# Mutating a minibinder against a DUF4905 domain-containing protein

The target is a DUF4905 domain-containing protein from Cytophagaceae.

Target sequence: MMRKIFNHQFTDTIWSLGYWGTVTEPKVWIETRNSEQIQTFTLDLQALSLNANPQAPEHNHSLQWLAGLADGGVFLRLRQGKNPGIEGLEAYDFPSGALRYSLPIKQWSMLENQQLITNQGIIDLASGKVQASLDSNNITRNLSVESPMHFEESQAEFQAFVTLFDQKFQEKIGKGMDYWEGSNKLIFSYYIYEKTWKNQLRICDFEFNTLFLETLAEGELMGYHTFQCVQNTLFFIKDKRELFIYADL

Starting binder: MDEIEEEIKKIKSQFRRFKKGKDAEERLLLIKLRAYKLLRKIKRFGKFEAYREFKRYSKRSFRRYERELKR

Computed backbone of the complex, before any changes:
Amino acid sequence: MMRKIFNHQFTDTIWSLGYWGTVTEPKVWIETRNSEQIQTFTLDLQALSLNANPQAPEHNHSLQWLAGLADGGVFLRLRQGKNPGIEGLEAYDFPSGALRYSLPIKQWSMLENQQLITNQGIIDLASGKVQASLDSNNITRNLSVESPMHFEESQAEFQAFVTLFDQKFQEKIGKGMDYWEGSNKLIFSYYIYEKTWKNQLRICDFEFNTLFLETLAEGELMGYHTFQCVQNTLFFIKDKRELFIYADL
Amino acid sequence: MDEIEEEIKKIKSQFRRFKKGKDAEERLLLIKLRAYKLLRKIKRFGKFEAYREFKRYSKRSFRRYERELKR
């Protein structure tokens, strides 16, 4: 049975979440933004204590984000280019905020075990150095972070979800779907229209019995990665500013 | 033994054991989604030949069972 262990409504929009620390001392980095400033917070999941970080990020409100690494934390920030594009990556130590390295990499994906796959090779995220191969055996993974799979309305898989939701839940879905499967539960973040678009989060068992149902937001914009799973802990954001955390997923 | 190879064998077994019956369309969808999740993992680990091979196998399996469900 899922158990709510934390919720907090931030003053500003939650922009990103980063996970770091160890399995026994998990921590969450939280970034909030408004039009003028960025604030960051550290949540200790063992103590359930939320603290504002003493350093404010020193950047404008361009398309930048932070990513946490296990054990000692490195947060990535996009280096803004001359146009709306990306010029590179900058890595900063948490919590000091000191620049660790800067890379002229414009295209990447994050891998488990704190490595980046880029058009320039495999990069050790902590050091910024090029690796000859993936180092999956030598890094103790502190946290298992699972992002949902996203399906656009135009994808064939989305039509299968349309059929499923019509038959099992009597709901007409549109726009898109975020999907996650755990050991004994399914999670869907999806959209229905009732006077306005509503983003719904539904958790069910493998027989499609509903165990949890929540409206995350209303409005025309579709969110991406509206929830995440870290170990057996569910994180989701409601109304852009409220973080909810449930254990025992 | 390679973790990805074990996961491929598990999904292939789920396709081979798939049978018509109660909630067959939903059960096939779940197997399809598991295959997609594994394809993302294979690609992330840079195993592009395994990615291409499993993607082809999965597409053939989906088409076969989708036809069987229409009968």
């Amino acid at each position: 049975m899922m158990r709510k262990i934390f919720n907090h409504q931030f003053t500003d929009t939650i922009w990103s979440l980063g996970y770091w620390g160890t399995v026994t001392e998990p921590k969450v980095w939280i970034e909030t933004r408004n039009s003028e400033q960025i604030q960051t917070f550290t949540l200790d999941l063992q103590a359930l204590s939320l603290n504002a970080n003493p350093q404010a990020p020193e950047h404008n409100h361009s398309l930048q984000w932070l990513a946490g690494l296990a054990d000692g934390g490195v947060f990535l920030r996009l280096r803004q280019g001359k146009n709306p594009g990306i010029e590179g990556l900058e890595a900063y130590d948490f919590p000091s905020g000191a620049l660790r390295y800067s890379l002229p990499i414009k295209q990447w994906s994050m891998l488990e075990n704190q490595q980046l796959i880029t058009n320039q090779g495999i990069i050790d995220l902590a050091s910024g150095k090029v690796q000859a191969s993936l180092d999956s055996n030598n890094i103790t993974r502190n946290l298992s972070v699972e992002s949902p799979m996203h399906f656009e309305e135009s994808q064939a898989e989305f039509q299968a979800f349309v059929t499923l939701f019509d038959q099992k839940f009597q709901e007409k879905i549109g726009k898109g779907m975020d999907y996650w499967e755990g050991s004994n539960k399914l999670i869907f973040s999806y959209y229905i229209y009732e006077k306005t678009w509503k983003n719904q989060l539904r958790i069910c068992d493998f027989e499609f019995n509903t165990l949890f149902l929540e409206t995350l937001a209303e409005g025309e914009l579709m969110g991406y990665h509206t929830f995440q799973c870290v170990q057996n802990t569910l994180f989701f954001i409601k109304d852009k500013r409220e973080l909810f955390i449930y254990a025992d997923l | 033994m390679d973790e990805i190879e074990e996961e491929i064998k598990k999904i292939k077994s789920q396709f081979r054991r798939f049978k018509k019956g109660k909630d067959a369309e939903e059960r096939l969808l779940l197997i399809k989604l598991r295959a997609y999740k594994l394809l993302r993992k294979i690609k992330r680990f840079g195993k592009f030949e395994a990615y291409r091979e499993f993607k082809r196998y999965s597409k053939r399996s989906f088409r076969r069972y989708e036809r069987e469900l229409k009968r």

Every structure and outcome here comes from computational prediction, and none has been confirmed by experiment.

## Binder helix 2 near target M149 and E157

The first design, R40→L with S58→V, brings essentially no change in predicted binding. Leucine gives up arginine's contact with target M149, which therefore seems dispensable, and binder position 58, in helix 3, makes no lasting target contact. The starting binder remains the working design.

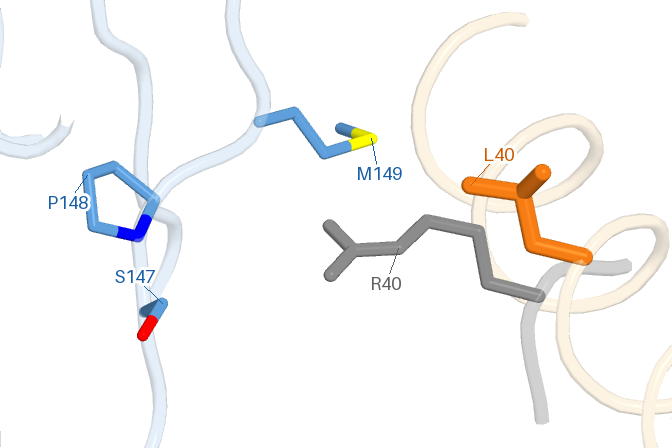
R40→L near target M149, with the old side chain gray, the new one orange and target residues blue. Only one of the repeated predictions is pictured each time, with dashes for its possible hydrogen bonds; a bond that most other predictions lack is treated as absent in the text.

With E25→L and R44→V, predicted affinity falls sharply. Binder E25 only grazes target T163 and Q167, as R44 does target M110, L111 and I117, yet the variant cannot be placed reliably on the target. Such light contacts do not explain the loss.

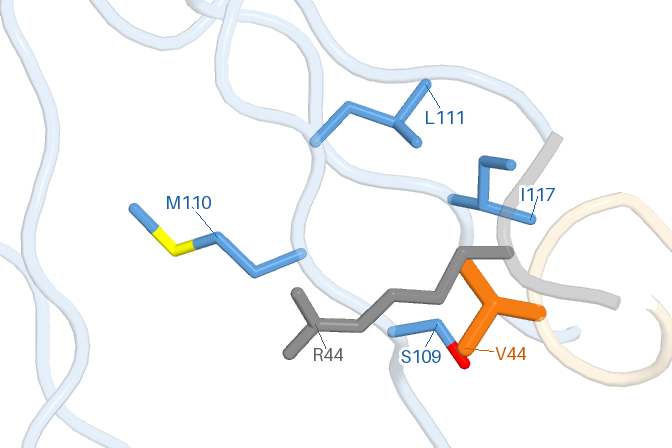
R44→V beside target S109, M110, L111 and I117.

Consider Y36→L with R40→L. The pair badly hurts predicted binding and leaves the binding mode uncertain. Binder Y36 rests against target F151 and hydrogen-bonds to target E157, a bond leucine cannot make. Since R40→L is tolerated in the first design, position 36 is the likelier cause.

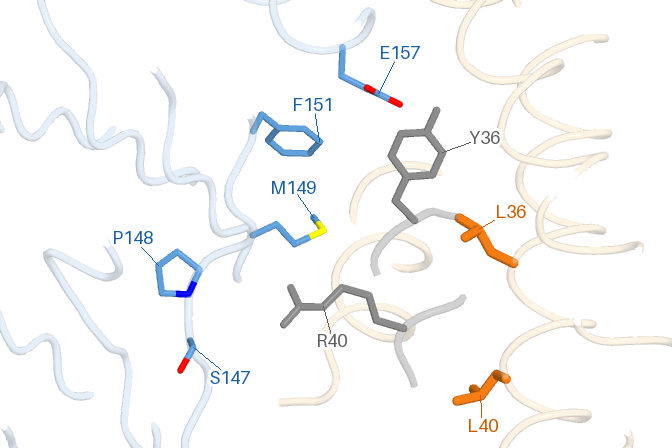
Y36→L and R40→L overlaid on the earlier pose, near target M149, F151 and E157.

R27→K with Y36→K is a predicted improvement, and both enter the working design. Binder K36 keeps the contact with target F151, reaches M149 and replaces the hydrogen bond to E157 with a salt bridge. Binder K32 now pairs with E157 too. Position 27 has no steady partner, so positive charge near that glutamate probably explains the gain, though the mutations are not tested separately.

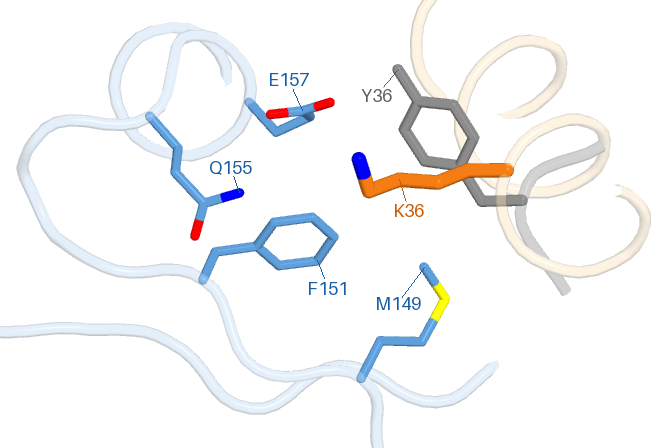
Y36→K among target M149, F151, Q155 and E157.

## The middle of helix 2 and its supporting helices

The variant with F62→S and K70→R roughly maintains predicted affinity and is not kept. Neither helix 3 position engages the target, before or after. Binder K32 loses its salt bridge to target E157, which suggests that this particular bridge is not essential.

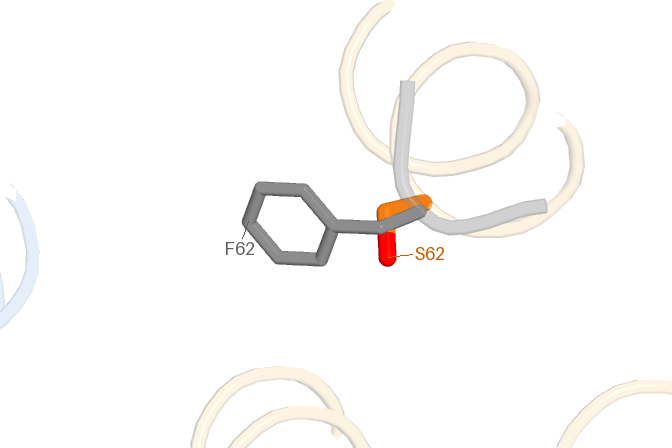
F62→S, with no target residue close enough to draw.

Take L33→I with R34→P. Predicted binding suffers greatly, and no dependable complex emerges. In the working design, L33 nestles against target F151, F161 and Y179, while R34 forms a salt bridge with target E181. Proline removes that charge and tends to break helices, and isoleucine branches closer to the backbone than leucine, so either could contribute.

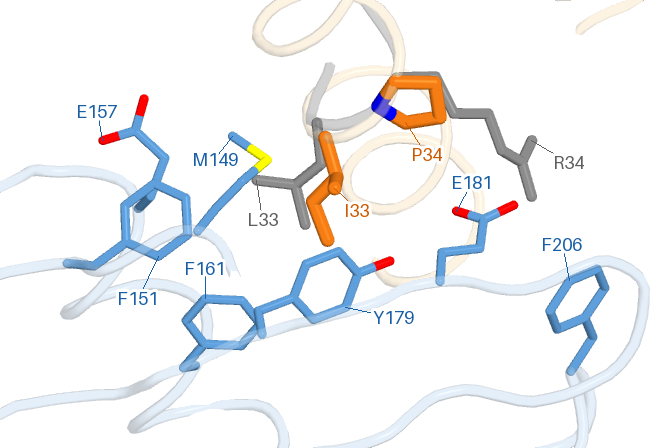
L33→I and R34→P overlaid on the earlier pose, near target F151, F161, Y179 and E181.

E6→R with E49→K gives no real change in modelled binding, and the working design stands. These positions, in binder helices 1 and 3, hold no steady target contact with either charge, which probably explains the tolerance.

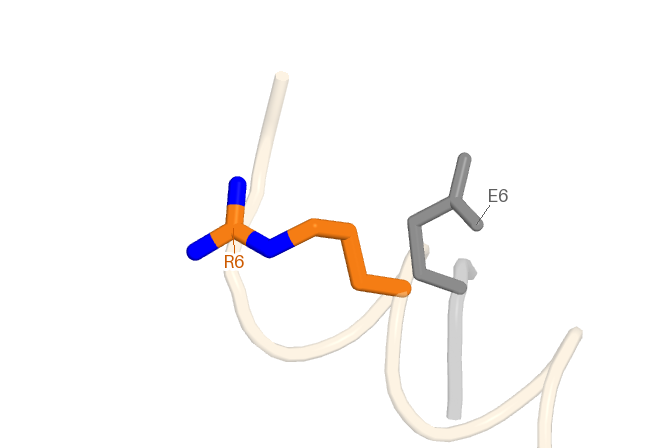
E6→R, with no target residue close enough to draw.

## The loop and helix 2, from target K168 to E181

With E26→D and R40→M, predicted affinity stays about level, so neither is adopted here. Binder D26 keeps glutamate's contacts with target L164 and F208 and adds a salt bridge to K168, while binder M40 settles against target M149. Added contacts do not automatically make a better design.

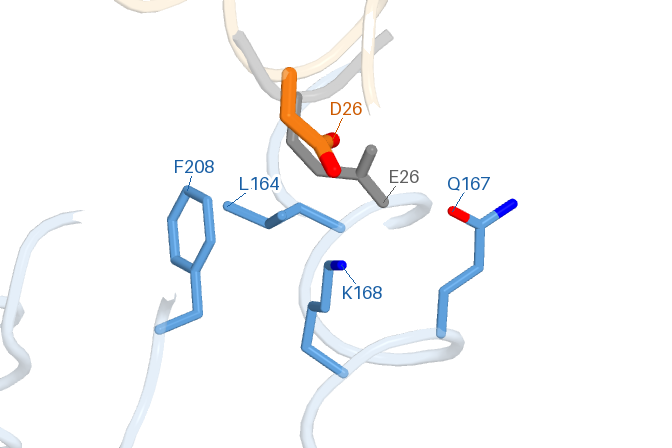
E26→D beside target L164, Q167, K168 and F208.

Now consider D23→W with L33→M, which greatly weakens predicted binding. In the binder's loop, tryptophan trades a salt bridge with target K168 for packing against K168 and F208. Binder M33 keeps leucine's aromatic partners and also reaches target M149 and E157. The lost loop charge or methionine's flexibility may be responsible, even though binder E26 takes over the bridge to K168.

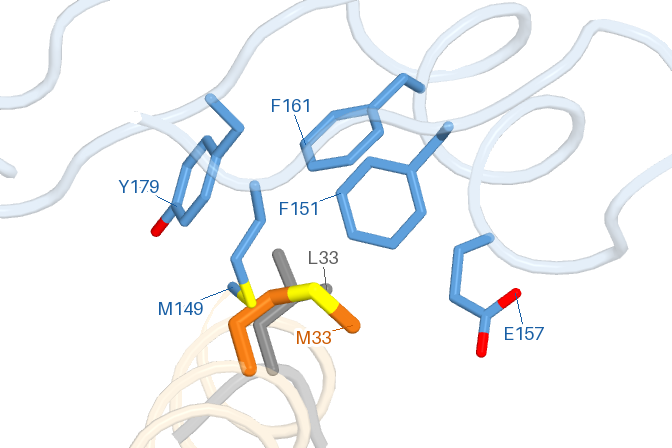
L33→M among target M149, F151, E157, F161 and Y179.

E26→Y with K32→M is a predicted step back from the working design. Tyrosine keeps target L164 and F208, spreads onto T163 and K168, and hydrogen-bonds to Q167. Methionine loses the salt bridge to target E157. Since that bridge disappears harmlessly in an earlier design, tyrosine's bulk may share the blame.

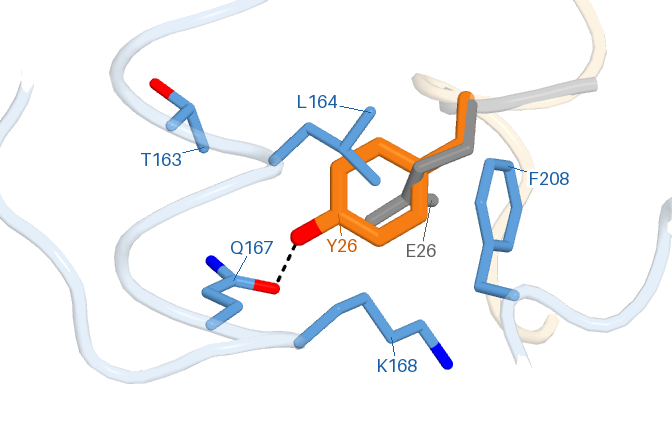
E26→Y beside target T163, L164, Q167, K168 and F208.

Predicted affinity decreases with D23→I and E26→D. Binder I23 lets go of target K168, and binder D26 bridges to that lysine but leaves target L164 and F208. Binder K27 gains a salt bridge to target E207 as binder K32 loses its own. Because E26→D is tolerated earlier, suspicion falls on the removal of D23.

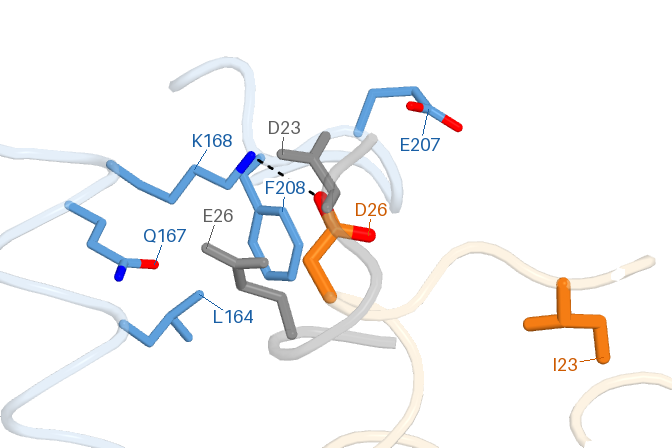
D23→I and E26→D near target L164, K168, E207 and F208.

Turn to L30→K with R34→E. Together they severely harm predicted binding, leaving no trustworthy bound arrangement. Lysine puts a charge where leucine makes a hydrophobic contact with target L186, and glutamate would face a like charge at target E181. Either mismatch could account for the loss.

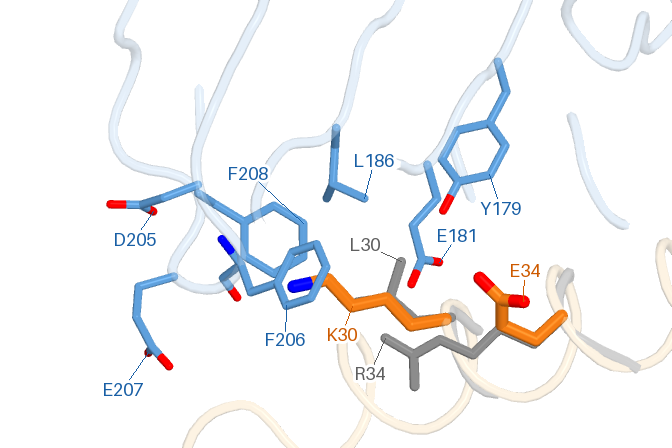
L30→K and R34→E overlaid on the earlier pose, near target E181, L186 and F208.

D23→G with L29→I is a large predicted regression. Isoleucine still lies against target A160 and F161, but glycine loses the salt bridge to target K168 and may loosen the loop. Binder L30 and F45 gain contacts with target F208 and E112, respectively, while binder K32 eases away from target E157. Losing D23 is again a plausible cause, though isoleucine's shape may also matter.

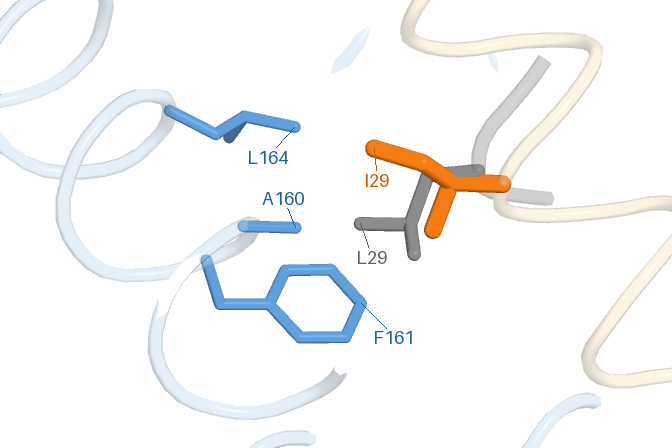
L29→I beside target A160, F161 and L164.

## Around target L164, Q167 and F208

With E26→N and R40→M, predicted affinity increases, and this becomes the working design. Asparagine stays against target L164 and F208 and adds a hydrogen bond to Q167, while methionine only brushes target M149. The earlier design with D26 and M40 differs only at position 26, which singles out asparagine. A compact, neutral amide seems to suit this partly hydrophobic site better than an acid.

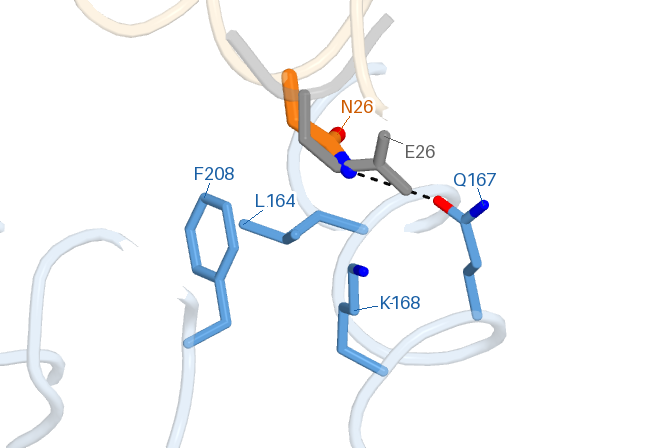
E26→N beside target L164, Q167, K168 and F208.

Look next at G21→D with N26→D, which hurts predicted binding. Binder D26 exchanges the hydrogen bond to target Q167 for a salt bridge to K168, so the result agrees with a preference for the amide. Loop position 21 has no steady target contact either way, but replacing glycine could restrict the backbone.

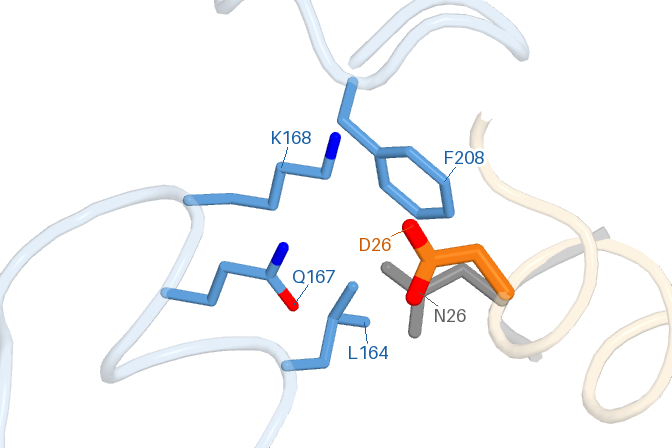
N26→D beside target L164, Q167, K168 and F208.

N26→E with K36→Y, restoring two starting residues, is predicted to fall far behind the working design. Glutamate touches target L164, K168 and F208 but lacks the bond to Q167. Tyrosine this time finds no stable contact, forfeiting lysine's hold on target F151 and E157. Both losses probably contribute.

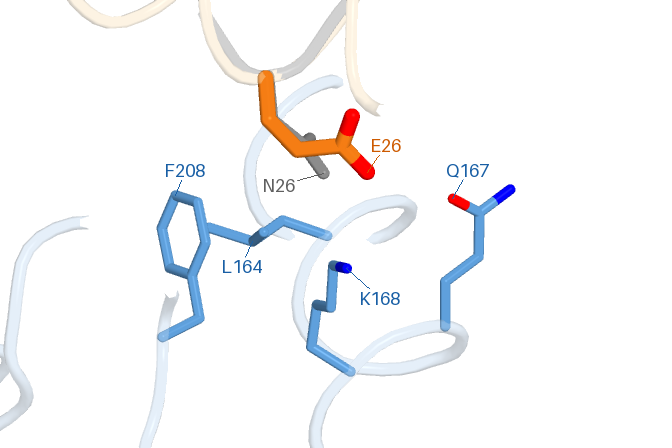
N26→E beside target L164, Q167, K168 and F208.

## From the target's aromatic patch to L134

Predicted affinity drops steeply with N26→L and L33→R, and the binder's placement becomes uncertain. Leucine's side chain cannot hydrogen-bond to target Q167. Arginine would bring a charge among target M149, F151, F161 and Y179, which is plausibly the greater cost.

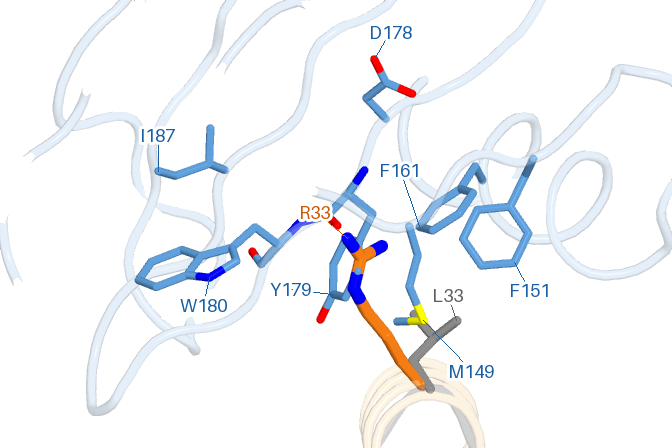
L33→R overlaid on the earlier pose, among target M149, F151, F161 and Y179.

Consider R34→L with F45→V. The pair strongly reduces predicted binding. Leucine only skims target E181 and cannot form arginine's salt bridge. The smaller valine loses phenylalanine's contact with target L134 and merely grazes M110 and E112. The two effects cannot be separated, and neither mutation is kept.

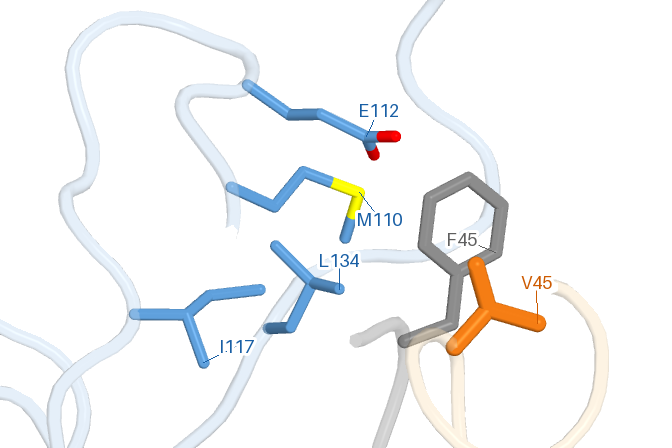
F45→V near target M110, E112, I117 and L134.

## The whole interface

The best design carries E26→N, R27→K, Y36→K and R40→M. It is predicted to bind far better than the starting binder, and its interface is modelled with confidence.

Final binder: MDEIEEEIKKIKSQFRRFKKGKDAENKLLLIKLRAKKLLMKIKRFGKFEAYREFKRYSKRSFRRYERELKR

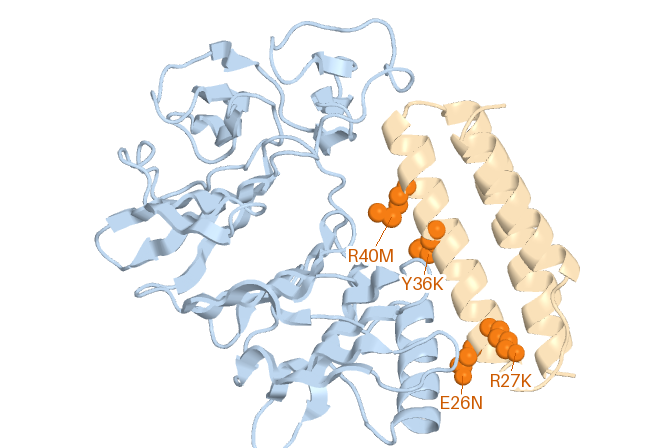
The final complex, with the target pale blue, the binder pale orange and side chains that differ from the start as orange spheres.

The predictions favor a binder whose helix 2 presents a hydrophobic face: L29 against target A160 and F161, L30 against L186 and F208, and L33 among M149, F151, F161 and Y179. Farther along, the large ring of binder F45 reaches target L134.

Around that face, they favor matched polar partners: an aspartate at binder position 23 for target K168, an asparagine at 26 for Q167, an arginine at 34 for E181 and a lysine at 36 for E157. Binder K32 and K37 add salt bridges to target E157 and E146, though the first appears dispensable and the second is untested.

The predictions disfavor removing binder D23, placing charges at 30 or 33, losing the positive charge at 34, putting leucine at 36 and shrinking F45. They also disfavor making E25 and R44 hydrophobic together, despite their light contacts. Because the mutations come in pairs, most of these single-position preferences remain inferences.